# Mutating a Nanobody Against the Copper Chaperone CopZ

An aspartate on a helix of CopZ, a copper chaperone from Methanobrevibacter, marks the site examined here. The starting nanobody surrounds it with polar and basic side chains and covers the neighbouring helical surface with hydrophobic ones. All structures and binding effects described here are computed, not measured.

Target sequence: MDEKKINVVGMHCPSCVAAVELCMTDLDGVEEAKADLETNTVSVKYDSSKVTDDDLAGAVEEAGFKVE

Starting nanobody: QVQLVESGGGLVQAGGSLRLSCAASGRTFDIVIMAWFRRAPGKEREFVAAINVRKGSTYYTDSVKGRFTISRDHAKNTVSLQMNSLRPEDTAVYYCAAHLRRYTPNDIFDSWGQGTRVTVSA

Computed backbone of the complex, before any changes:
Amino acid sequence: MDEKKINVVGMHCPSCVAAVELCMTDLDGVEEAKADLETNTVSVKYDSSKVTDDDLAGAVEEAGFKVE
Amino acid sequence: QVQLVESGGGLVQAGGSLRLSCAASGRTFDIVIMAWFRRAPGKEREFVAAINVRKGSTYYTDSVKGRFTISRDHAKNTVSLQMNSLRPEDTAVYYCAAHLRRYTPNDIFDSWGQGTRVTVSA
């Protein structure tokens, strides 16, 4: 199980956190995603044999935000 | 396209309970997240709770944690909000919203219901 912190531009509200966390956990192979409004990051626990960095970035974009 | 219809609103005394339902129809396969928002008189619409419809993971705003529970009834394509220990400040119009896969032009929640009114009397 791998862990990664992703910089996310534009999170500033509870619905933003919900969107990021829930879109990321929709990926098969993501165990946990926790967004942090103060640092504008999301910490993800995932199985790298199932989930690529492009998949993670895609989930953040699905939620309406940009990876930096 | 997805249509969302809320039900279950009403008048209840403080300390009481209500259960709201949101029925989804149309292209429901595309739904990723369903959420509840509310708008109190004279206030902006605020986020309440959300659920990932496939995985069941949830997220709640702090003011409702421990009192409200969002859940999905898989058999009926509905999402429910069980509201317990209601307070007068929970008085609002409650809106169901959905995020559909691969649709993020300006706002993550792009499908909305018409709202259902909840009034909590002291």

Numbering runs sequentially along each chain, without an antibody scheme. Each trial mutates the incumbent, the best binder so far, and its mutations are discarded unless stated otherwise. Mutated residues belong to the binder and their contact partners to CopZ.

## Trial 1: V32H/D107N

V32 in CDR1 rests against target D26, while D107 in CDR3 has no steady contact. In the V32H/D107N variant, predicted binding is far weaker than in the incumbent. No reliable pose emerges, so the cause remains open.

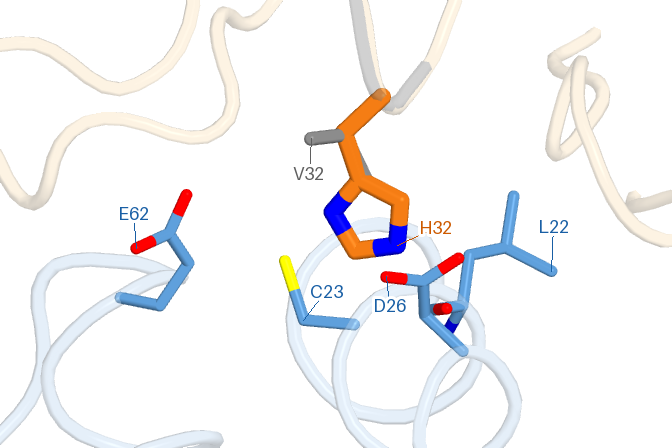
V32H near target C23, D26 and E62, with the old side chain gray, the new one orange and the target's residues blue. These views use one predicted model apiece and draw its polar contacts as dashes; some don't hold up in repeat predictions, and the text doesn't count them.

## Trial 2: I33W/L100K

I33 in CDR1 lies against target A19 and L22, and L100 in CDR3 grazes E62. This variant is predicted to bind less tightly than the incumbent. Its placement is uncertain, though tryptophan may be too large for the patch that isoleucine covers.

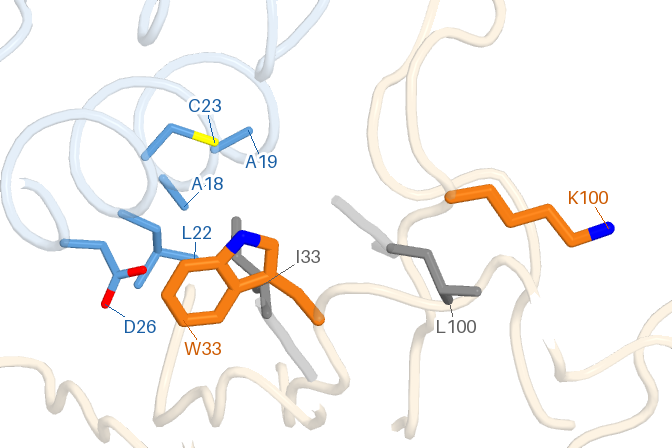
I33W/L100K with target A19, L22 and D26.

## Trial 3: N52Y/L100Y

N52 in CDR2 touches target L22 and hydrogen-bonds to its backbone and to D26; L100 is peripheral. Following N52Y/L100Y, modelled binding is severely impaired. No dependable pose is found, perhaps because a ring cannot replace the compact amide at 52.

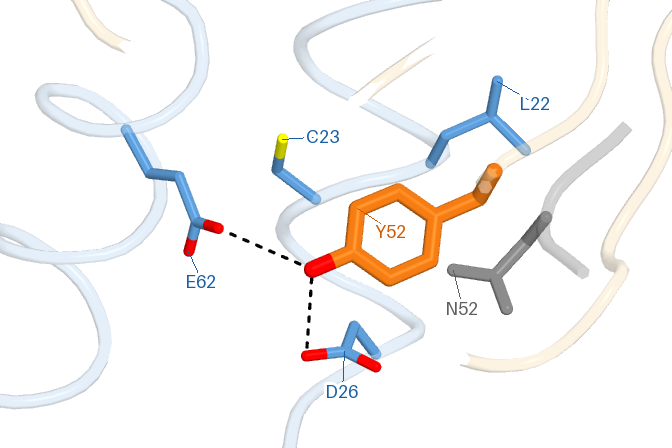
N52Y with target L22, C23 and D26.

## Trial 4: N52Q/S57R

N52 links target L22 and D26, and S57, also in CDR2, hydrogen-bonds to T25. N52Q/S57R renders the nanobody a stronger predicted binder, and both mutations are carried forward.

Q52 keeps the L22 backbone bond, lies against L22 and D26, and takes over the bond to T25. R57 leans on T25 and reaches the backbone of E31, although binder R102 loses its backbone bond to E62. Longer polar side chains plausibly span this surface better, but neither mutation is tested alone.

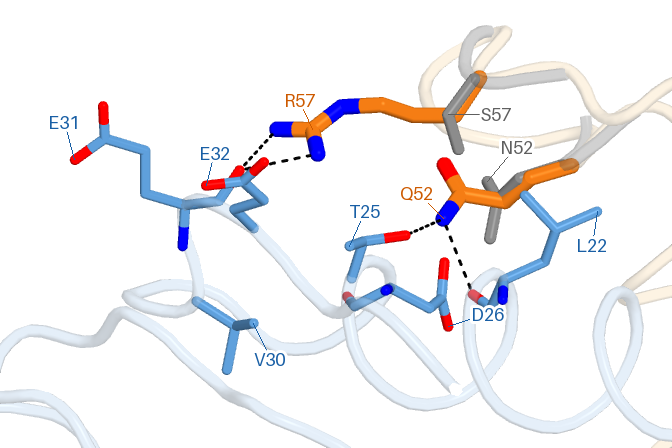
N52Q/S57R with target L22, T25, D26 and E31.

## Trial 5: V32L/Y103S

V32 now only brushes target C23, D26 and E62, and Y103 in CDR3 has no steady partner. When V32L/Y103S is applied, binding is expected to strengthen, and both mutations join the incumbent.

L32 settles against E62, while S103 stays unengaged. Binder H99 trades a hydrogen bond to E62 for contact with A63, and binder P105 meets G64. Leucine's extra reach may help, as may a resettling of CDR3.

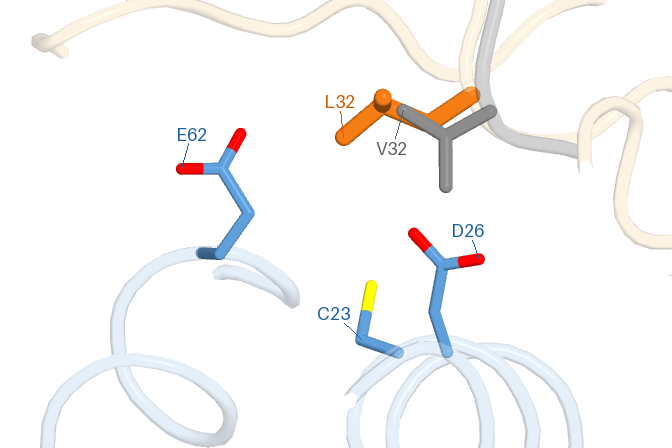
V32L with target C23, D26 and E62.

## Trial 6: Q52I/K55H

Q52 hydrogen-bonds to target L22 and T25. K55 in CDR2 bonds to the backbone of T25 and L27 and forms a salt bridge with D28. Due to Q52I/K55H, the predicted interaction is badly undermined. No reliable pose remains, possibly because isoleucine's side chain cannot hydrogen-bond and histidine is short and mostly uncharged.

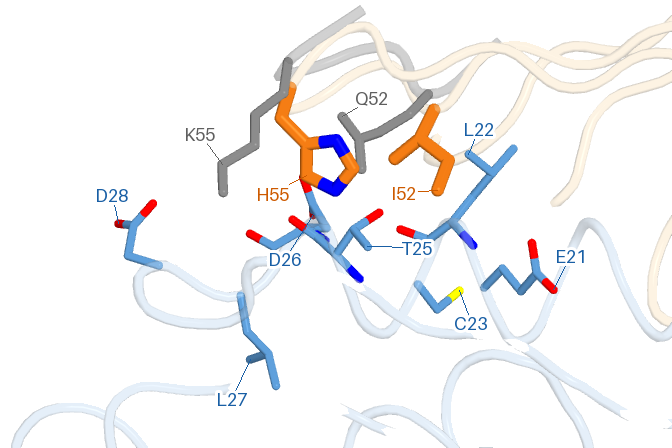
Q52I/K55H with target L22, T25, L27 and D28.

## Trial 7: A50Y/R54E/I108L

In CDR2, A50 skims target A18 and L22, and R54 forms salt bridges with D26 and D28. I108 in CDR3 contacts C16 and F65. In this variant, computed binding is far weaker than in the incumbent. The pose is unresolved, but repulsion between E54 and the aspartates is a likely contributor.

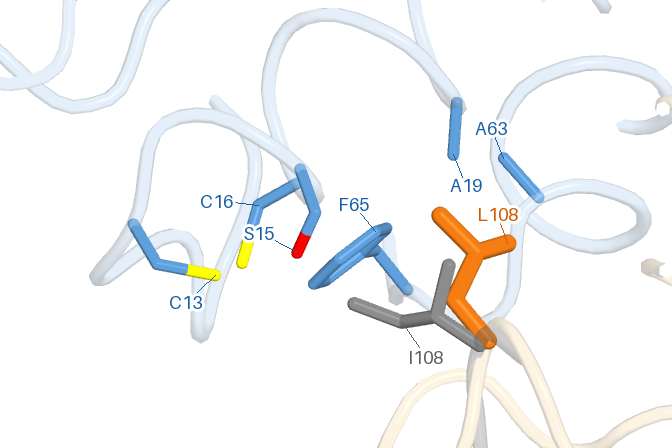
I108L with target C16, A19 and F65.

## Trial 8: I33W/A50I/Q52L

I33 covers target A19 and L22, A50 sits near A18, and Q52 bonds to L22 and T25. The triple variant is predicted to bind much less tightly than the incumbent.

The nanobody shifts: W33 reaches S15, C16 and the A63 backbone, while I50 and L52 gather around A19. Binder L32 leaves E62, and binder R54 loses its bond to the D26 backbone. The added hydrophobic bulk apparently displaces a better arrangement.

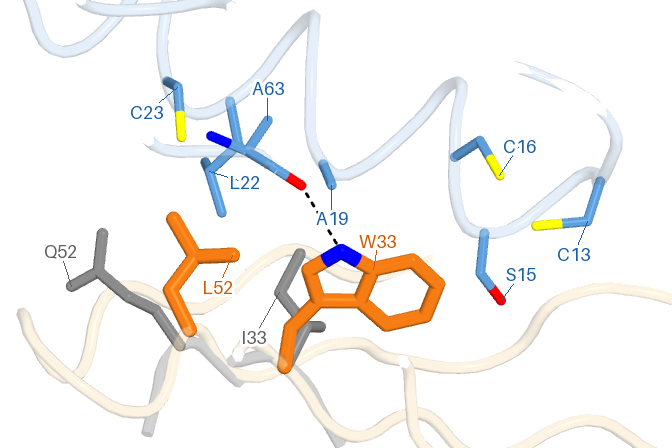
I33W/Q52L with target S15, C16, A19 and L22.

## Trial 9: I33V/K55G/F109Y

I33 touches target A19 and L22, K55 grips the stretch from T25 to D28, and F109 in CDR3 meets S15. Following these mutations, modelled binding is greatly impaired.

V33 retains only L22, G55 and Y109 scarcely reach the target, and binder R54 loses D28. A new salt bridge from binder R101 to E62 seems insufficient to offset these losses.

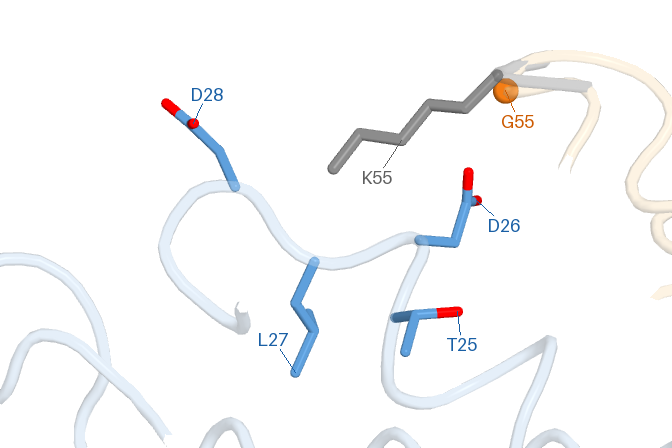
K55G with target T25, D26, L27 and D28.

## Trial 10: R57F/Y59W

R57 contacts target T25 and the E31 backbone, while Y59 in CDR2 lies across V17, A18 and E21. R57F/Y59W renders the nanobody a far weaker predicted binder. F57 keeps T25 without the E31 bond, and W59 now contacts P14 and A18. The larger ring may fit the helix less well.

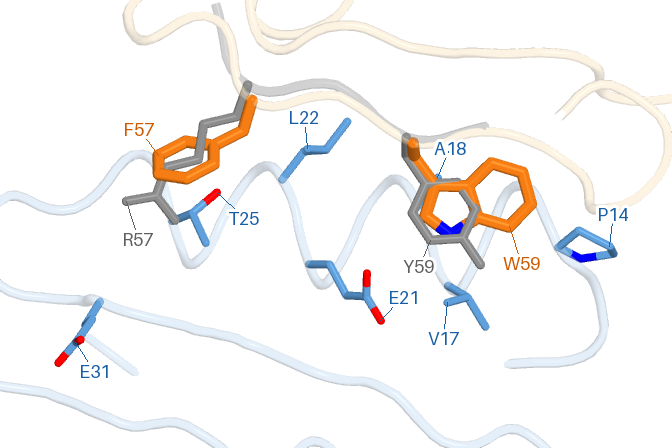
R57F/Y59W with target P14, A18, T25 and E31.

## Trial 11: K55M/Y59H

K55 pairs with target D28, and Y59 covers V17, A18 and E21. When K55M/Y59H is applied, binding is expected to weaken sharply.

M55 merely touches D26, and binder R54 again loses D28. H59 keeps A18 and hydrogen-bonds to E21 but leaves V17. Methionine approaches lysine in length, suggesting that the charged tip matters, although H59 may share the cost.

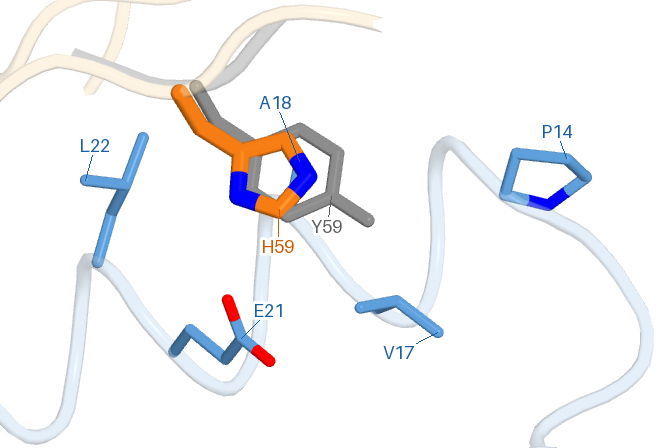
Y59H with target V17, A18 and E21.

## Trial 12: L32R/Q52K/H99Q

L32 touches target E62, Q52 bonds to L22 and T25, and H99 in CDR3 engages A63 and the E62 backbone. Due to these mutations, the computed interaction is severely undermined. No trustworthy pose results, which suggests that extra positive charge cannot substitute for fit, even beside acidic residues.

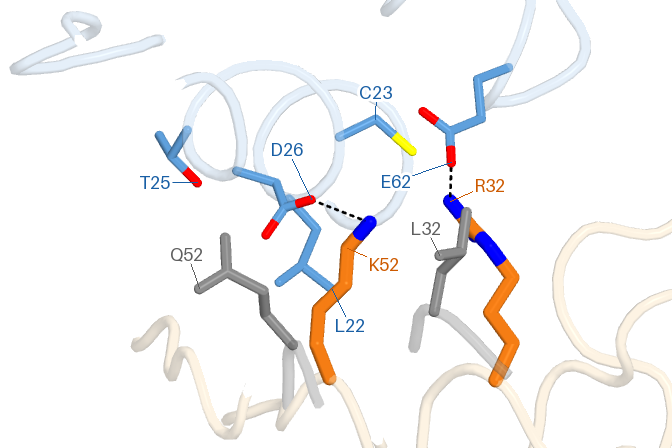
L32R/Q52K with target L22, T25, D26 and E62.

## Trial 13: M34V/I51V/V53W

M34 in CDR1 and V53 in CDR2 lack steady contacts, and I51 only grazes target L22. In the M34V/I51V/V53W variant, predicted binding is stronger than in the incumbent, and all three mutations are kept.

None gains a contact, and binder P105 leaves G64, so the contacts do not explain the improvement. An indirect effect on loop shape is possible.

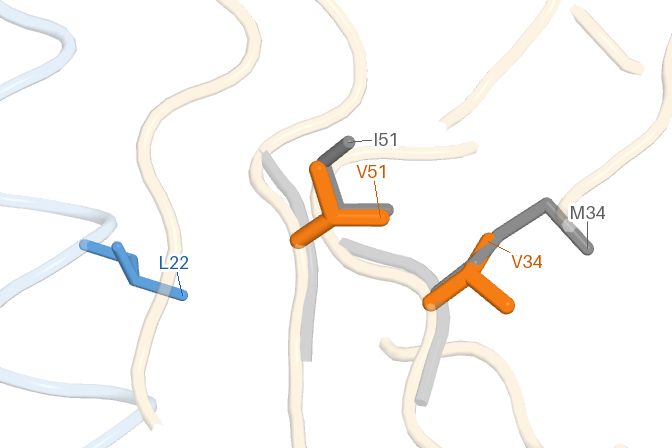
M34V/I51V with target L22.

## Trial 14: L32Y/A50Y/R54V

L32 meets target E62, A50 lies near A18 and L22, and R54 bridges D26 and D28. This variant is predicted to bind far less tightly than the incumbent. It has no settled pose. As in trial 7, crowding at 50 and loss of the arginine are plausible but inseparable causes.

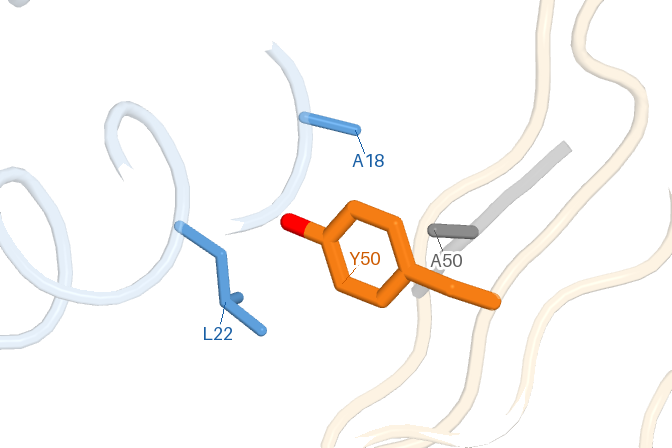
A50Y with target A18 and L22.

## Trial 15: L32H/R57S

L32 rests on target E62, and R57 spans T25 and E31. Following L32H/R57S, modelled binding is heavily impaired.

H32 touches C23 and hydrogen-bonds to D26 and E62, whereas S57 hardly reaches the target. The new bonds may not repay the cost of burying polar groups, or the lost cover over T25 may dominate.

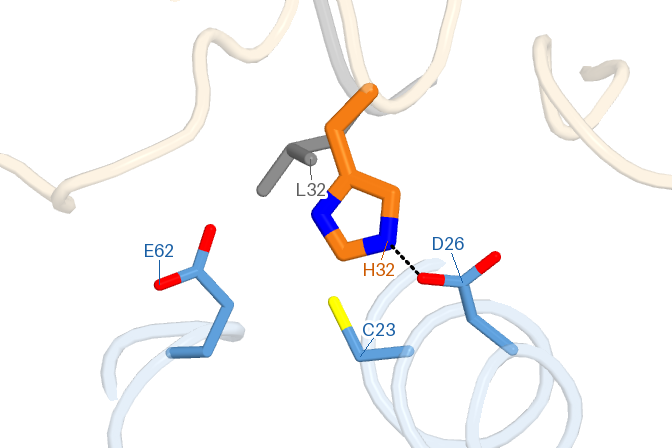
L32H with target C23, D26 and E62.

## Trial 16: I33Y/R102W

I33 sits on target A19 and L22, and R102 in CDR3 has regained its backbone bond to E62. I33Y/R102W renders the nanobody a much weaker predicted binder.

W102 preserves that bond and Y33 adds C23, but binder Q52 loses its packing against L22 and D26, and binder I108 leaves F65. Tyrosine may wedge the surfaces apart, though W102 could also contribute.

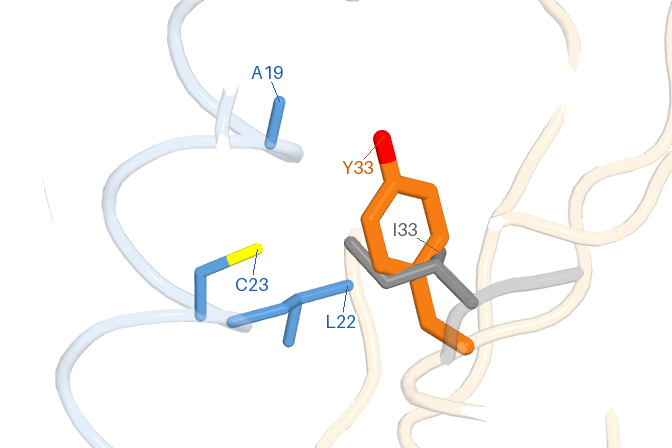
I33Y with target A19, L22 and C23.

## Trial 17: R57Y/I108V

R57 engages target T25 and E31, and I108 contacts C16 and F65. When R57Y/I108V is applied, binding is expected to persist about unchanged, and the incumbent stays.

Y57 keeps T25, V108 keeps F65, and binder F109 gains contact with S15. Unless the mutations offset each other, the E31 bond seems dispensable, which also casts suspicion on Y59W in trial 10.

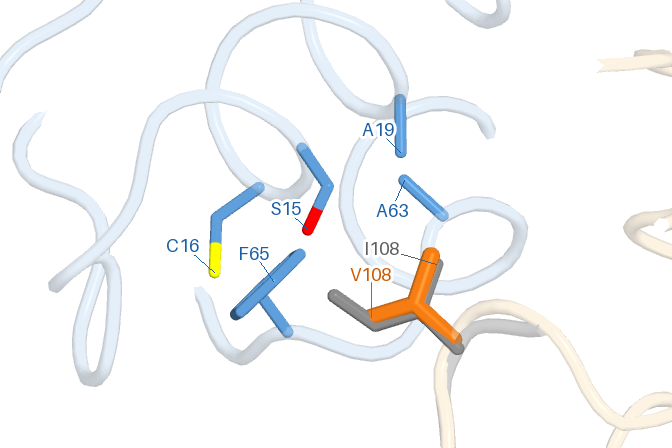
I108V with target S15, C16 and F65.

## The final design and what CopZ asks of a binder

The best design is that of trial 13. It carries V32L/M34V/I51V/N52Q/V53W/S57R/Y103S, has a confidently modelled interface, and is predicted to bind far better than the starting nanobody.

Final sequence: QVQLVESGGGLVQAGGSLRLSCAASGRTFDILIVAWFRRAPGKEREFVAAVQWRKGRTYYTDSVKGRFTISRDHAKNTVSLQMNSLRPEDTAVYYCAAHLRRSTPNDIFDSWGQGTRVTVSA

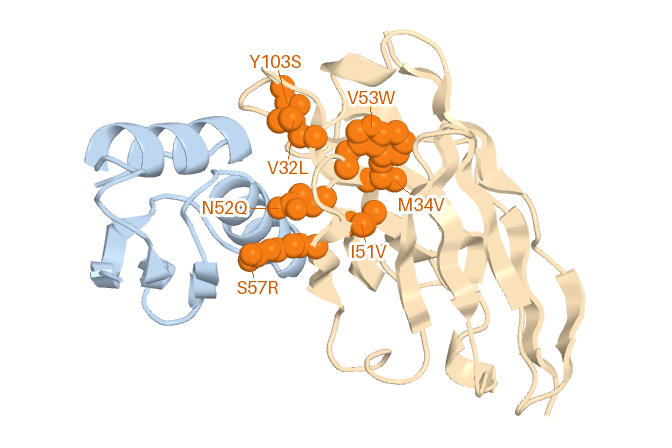
The final complex, with CopZ pale blue, the binder pale orange and side chains that differ from the start as orange spheres.

The predictions favor a polar, basic CDR2 facing target T25 to D28: glutamine at binder position 52 for hydrogen bonding, R54 and K55 for the aspartates, and a side chain at 57 long enough to cover T25. Along the helix from target P14 to L22, they favor keeping binder I33, Y59 and a small A50, alongside the untested framework residues F37 and F47. Binder L32, H99, the R102 backbone and an aliphatic residue at 108 hold the region from target E62 to F65.

Variants with aromatic residues at 32 or 33, bulk at 50, no amide at 52, or no positive charge at 54 or 55 are consistently predicted to bind worse. These are the changes to avoid, although each is inferred from mutations made in combination.